Engineer: Which surface of the target, the HTH-type transcriptional repressor CzrA from Acidimicrobiaceae, does this antibody Fv cover?

Target: MSPTKSIVTAQVGNETPPVGKASSRSACAAPDQPIDEVDPLEDPELAQAMKALGNPTRIKIFRLIAERHTCITGELVAELPLAQSTVSEHLRILREANLIQGEIEGPRTSYCINQRILTALKRSIMAL

Starting Fv: VH: EVQLVESGGGLVQPKGSLKLSCAASGFNFKKKLMNWVRQAPGKGLEWVARIDKIRKKYVTYYADSVKDRFTISRDDSQSMLYLQMNNLKTEDTAMYYCVRGTTGYWGQGTSVTVSS VL: DIQMTQSPASLSASVGETVTITCRASGNNVDPVAWFQQKQGKSPQLLVYNTAKLADGVPSRFSGSGSGTQYSLKINSLQPEDFGSYYCQHYDIFYWTFGGGTKLEIK

Analyst: It covers an acidic loop, roughly P31 to D43, and a helical face bearing K122, R123, M126 and A127. Numbering is sequential along each chain. All structures here are computed, and calculation rather than measurement decides whether a replacement strengthens, weakens or maintains binding.

Engineer: The starting Fv is our working design. What about VH I54→A with VL K53→N?

Analyst: That mutant is predicted to diminish binding greatly. VH I54 rests against target P40, R123 and A127, and VL K53 forms a salt bridge with target D32. The replacements remove bulk and charge, but no reliable complex emerges, so neither can be singled out.

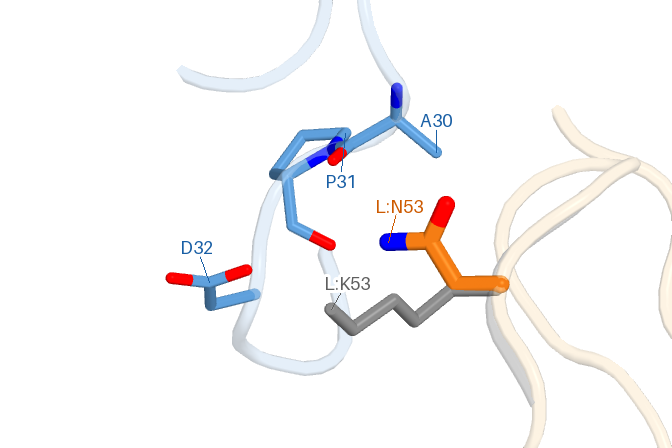
VL K53→N beside target A30, P31 and D32, with the old side chain gray, the new one orange and the target blue. Here and below, any dashes link polar atoms that lie close in one sampled model; the text follows the consensus of the predictions, so the two can differ.

Engineer: And VL N28→E, Y49→W and F94→L together?

Analyst: They are strongly disfavored by the calculation. Originally, VL N28 grazes target E67, VL Y49 hydrogen-bonds to target D32's backbone, and VL F94 touches target M126. Charge repulsion or the lost hydroxyl could matter, but the mutant's placement is too uncertain to tell.

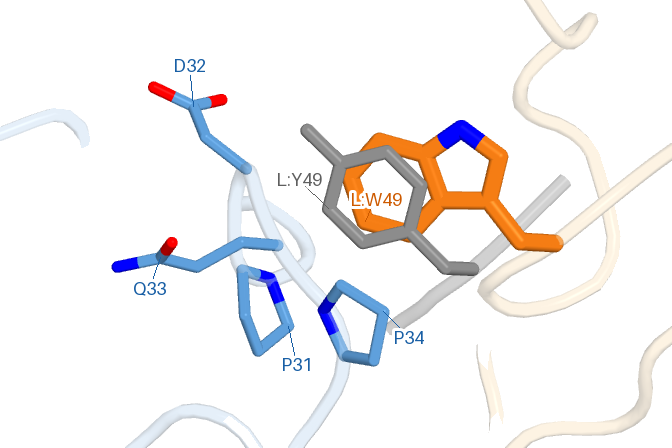
VL Y49→W beside target P31 through P34.

Engineer: What does VH T103→K do in CDR-H3?

Analyst: Predicted binding is about unchanged, so threonine stays. Lysine gives up a hydrogen bond to target E37 and lies against target P34 as the Fv shifts. Despite the acidic surroundings, it finds no salt bridge.

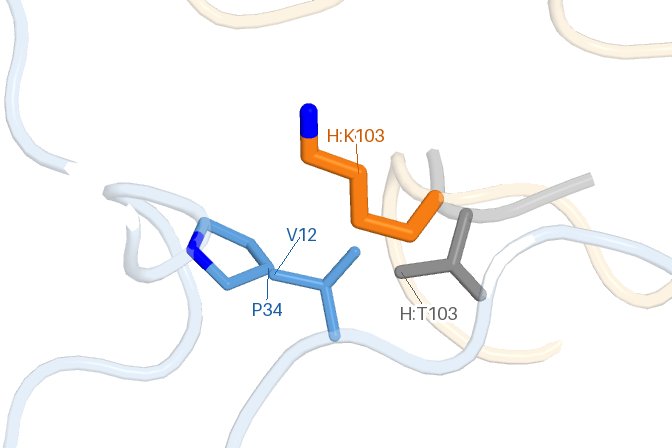
VH T103→K with target V12 and P34.

Engineer: How about VL V30→S and P32→S in CDR-L1?

Analyst: The pair is computed to be neutral and is not kept. VL position 30 loses target A66 and Q115, and position 32 now only brushes target I35. Salt bridges to target E37 and K122 disappear, while one forms between VH R50 and target D36, perhaps compensating.

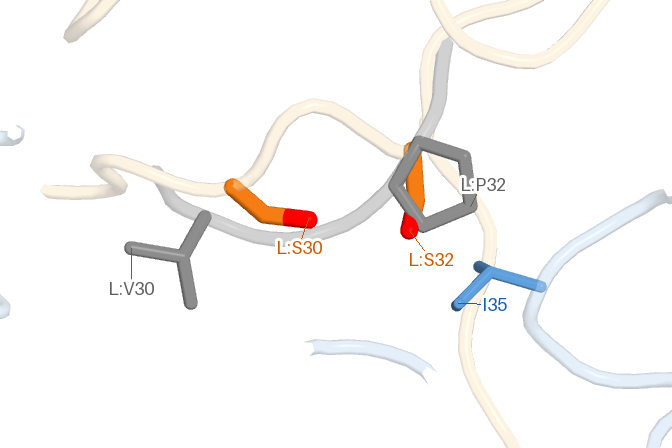
VL V30→S and P32→S near target I35.

Engineer: What about VH G101→S?

Analyst: It is computed to be favorable and joins the working design. Glycine merely skims target D36, whereas serine hydrogen-bonds to target E37. A small hydroxyl suits a carboxylate, which plausibly outweighs some packing lost by VL Y49 and N50.

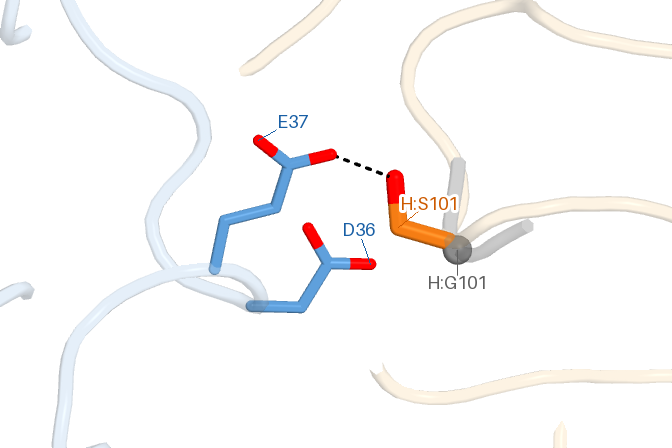
VH G101→S beside target D36 and E37.

Engineer: Now VH R55→K with VL P32→Y and I93→V?

Analyst: This mutant is predicted to boost binding and becomes the working design. VH position 55 trades target L41 and D43 for a salt bridge with target E42. VL Y32 keeps proline's contact with target I35 and also reaches A30, P31 and Q115. VL position 93 moves from target K122 and M126 to R123, and VL V30 loses its contacts. The broad tyrosine ring may help, but the credit belongs to the set.

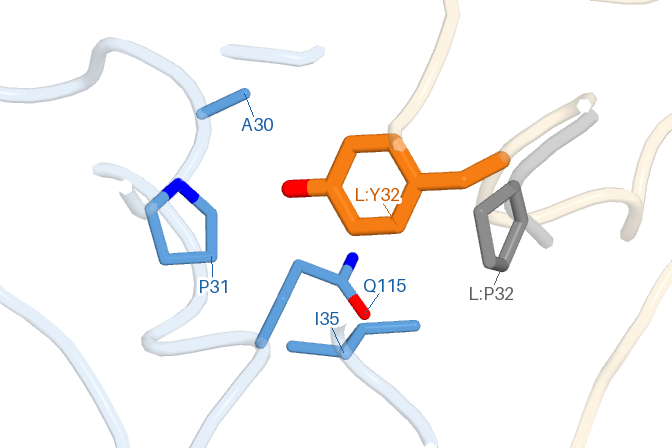
VL P32→Y with target A30, P31, I35 and Q115.

Engineer: What happens with VL A52→N in CDR-L2?

Analyst: The calculation is indifferent, and alanine remains. It has no lasting target contact, and asparagine only grazes target A30.

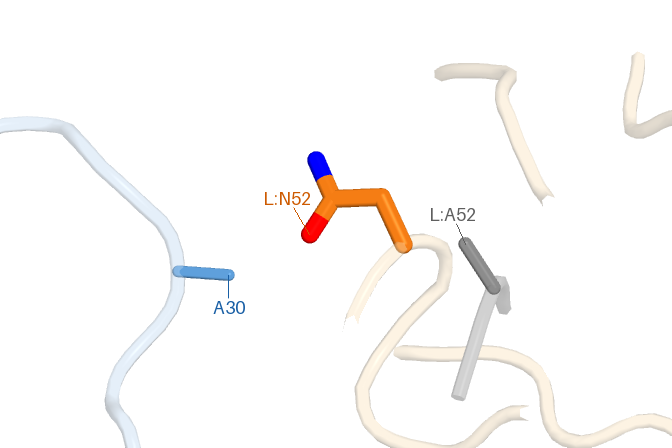
VL A52→N near target A30.

Engineer: And reversing a charge with VH K31→E?

Analyst: Computed binding hardly moves, so lysine stays. Either side chain only brushes target R123, probably too loosely for charge to count.

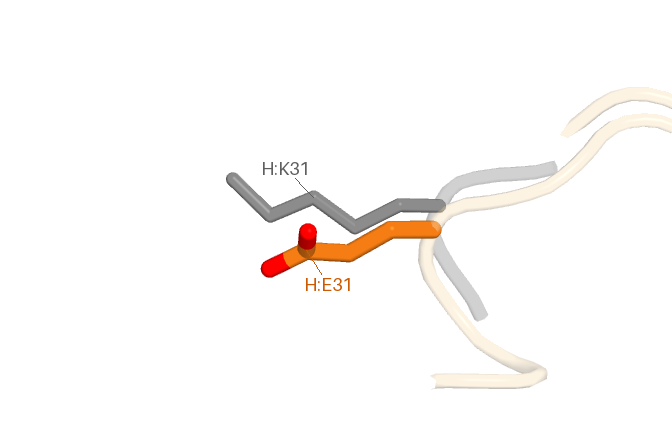
VH K31→E, with no target residue close enough to show.

Engineer: What about VH V59→A in CDR-H2?

Analyst: It is computed to be highly unfavorable. Valine touches target A127, and alanine falls short. As the Fv shifts, VH I54 also loses target R123 and A127, while VH K53 gains a salt bridge to target D39 but nears the like-charged R123. Valine seems to brace the loop against the helix.

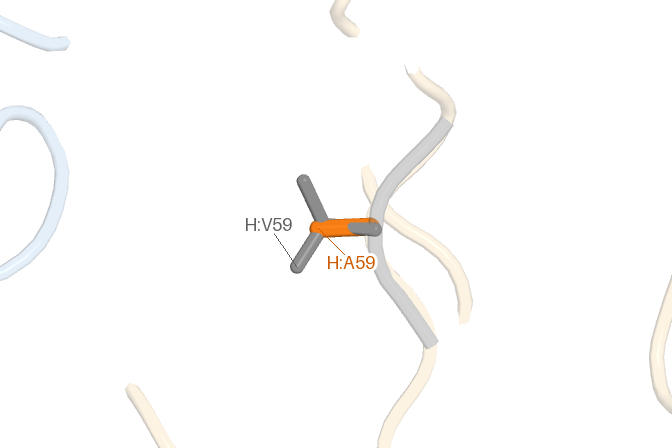
VH V59→A, with no target residue within drawing range.

Engineer: How do VH T103→L and VL Y91→F fare?

Analyst: They leave predicted binding much the same and are not retained. Leucine keeps target E37 and adds P34; phenylalanine keeps target I35 and D36 and adds T119. VL F94 loses target K122, possibly offsetting those gains.

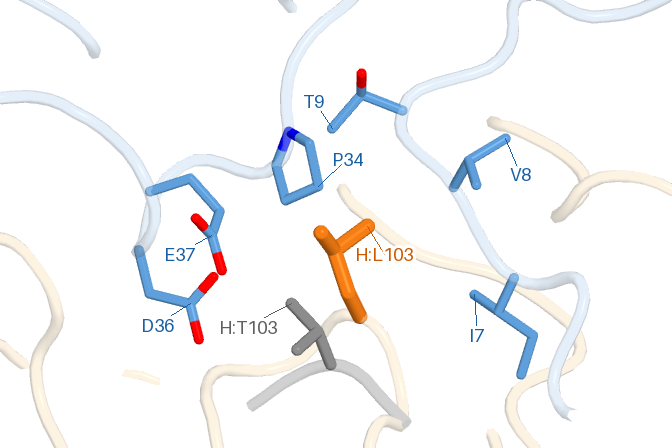
VH T103→L near target P34, D36 and E37.

Engineer: And VL D56→G?

Analyst: It is computed to make no real difference, so aspartate stays. Neither residue engages the target consistently.

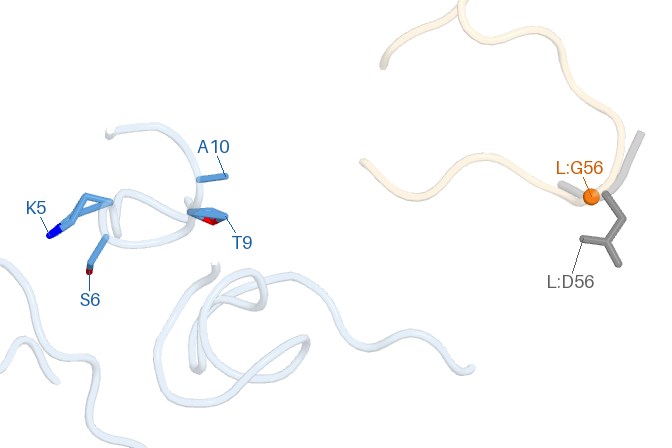
VL D56→G with target K5, S6, T9 and A10.

Engineer: What about VL N50→G?

Analyst: Binding is predicted to diminish. Asparagine hydrogen-bonds to the backbone of target P31, Q33 and I35 and leans on P34, whereas glycine just skims target A30. The amide, both donor and acceptor, appears well matched to this exposed backbone.

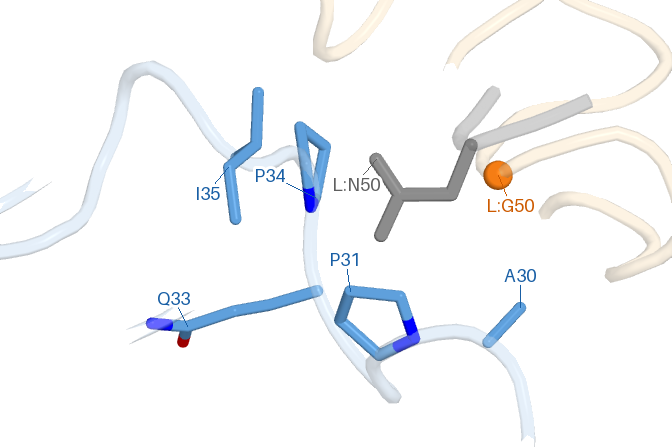
VL N50→G beside target A30, P31, Q33, P34 and I35.

Engineer: Next, VH I54→Q with VL Y91→K and F94→Y?

Analyst: The calculation disfavors this mutant. Glutamine keeps target P40 and A127 but exchanges packing against R123 for a hydrogen bond to its backbone. Lysine retains target D36 but loses I35, and tyrosine retains target M126 but loses K122. Reduced nonpolar contact may be responsible, though no replacement is isolated.

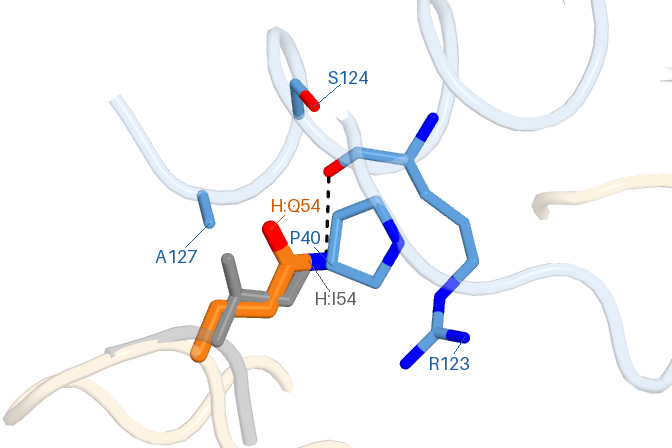
VH I54→Q with target P40, R123, S124 and A127.

Engineer: What about VH K56→F with VL V30→I?

Analyst: The pair is strongly favored by the calculation and enters the working design. Neither old residue holds a steady contact. VH F56 nestles between target V38, D39 and P40 on the loop and R123, S124 and A127 on the helix, taking over from VH I54. VL I30 regains target A66 and a backbone hydrogen bond to Q115. VH K53 also engages target V38 and D39, though near R123. Burying the ring probably helps, but the replacements share the credit.

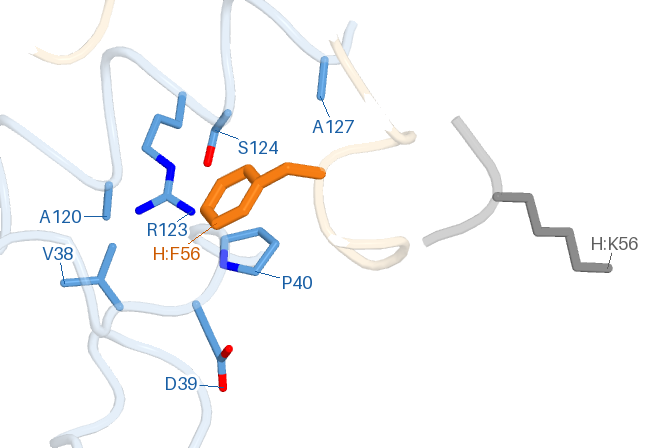
VH K56→F among target V38, D39, P40, R123, S124 and A127.

Engineer: And VH F56→Y with VH R100→E?

Analyst: That combination is computed to be unfavorable. Tyrosine preserves the ring's contacts and adds hydrogen bonds to the backbone of target V38 and D39. Arginine here only grazes target S6, while glutamate puts negative charge beside target E37. Repulsion is a likely cause, though burying a hydroxyl could also cost something.

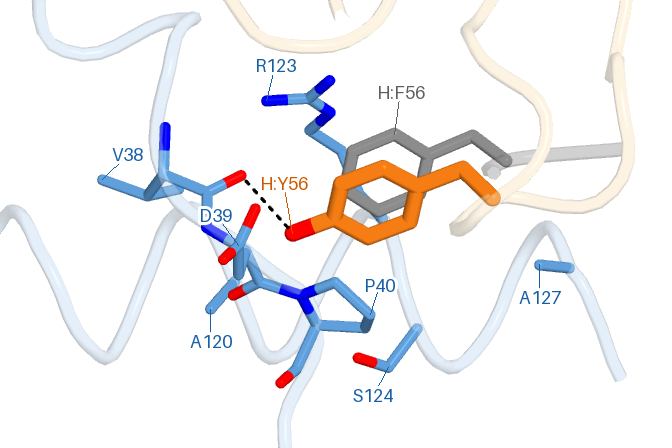
VH F56→Y among target V38, D39, P40, R123, S124 and A127.

Engineer: Which design comes out best overall?

Analyst: The one carrying VH R55→K, K56→F and G101→S with VL V30→I, P32→Y and I93→V. It is predicted to bind far better than the start, with a confidently modelled interface.

Final Fv: VH: EVQLVESGGGLVQPKGSLKLSCAASGFNFKKKLMNWVRQAPGKGLEWVARIDKIKFKYVTYYADSVKDRFTISRDDSQSMLYLQMNNLKTEDTAMYYCVRSTTGYWGQGTSVTVSS VL: DIQMTQSPASLSASVGETVTITCRASGNNIDYVAWFQQKQGKSPQLLVYNTAKLADGVPSRFSGSGSGTQYSLKINSLQPEDFGSYYCQHYDVFYWTFGGGTKLEIK

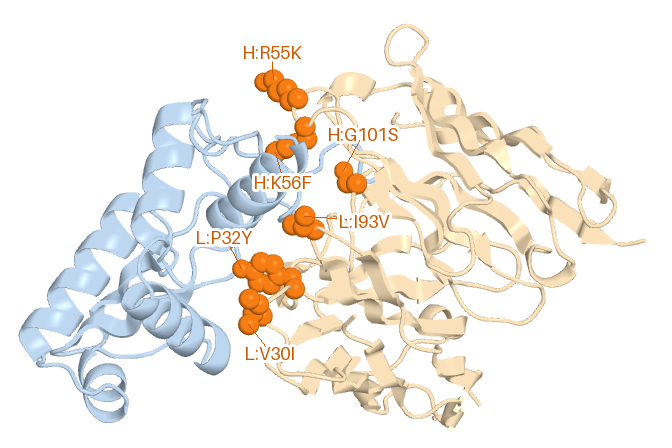
The final complex, with the target pale blue, the Fv pale orange and the changed side chains as orange spheres.

Engineer: So what does this target want from a binder?

Analyst: The predictions favor hydrogen-bond donors along its acidic loop: VH S101 for target E37, VH T102 for D36, and VL N50 for the backbone. Lysines at VH 32, 53 and 55 and VL 53 pair with that loop's carboxylates. Nonpolar bulk suits the helical face, with VH F56 between target P40 and R123 and VH V59 against A127. VL I30 and Y32, each favored as part of a set, cover target A66 and I35.

The calculations argue against trimming VH V59 or VL N50 and, less certainly, against negative charge near target E37 or more polar residues at VH 54 and VL 91 and 94 together. Peripheral replacements at VH 31 and VL 52 and 56 offer little predicted gain.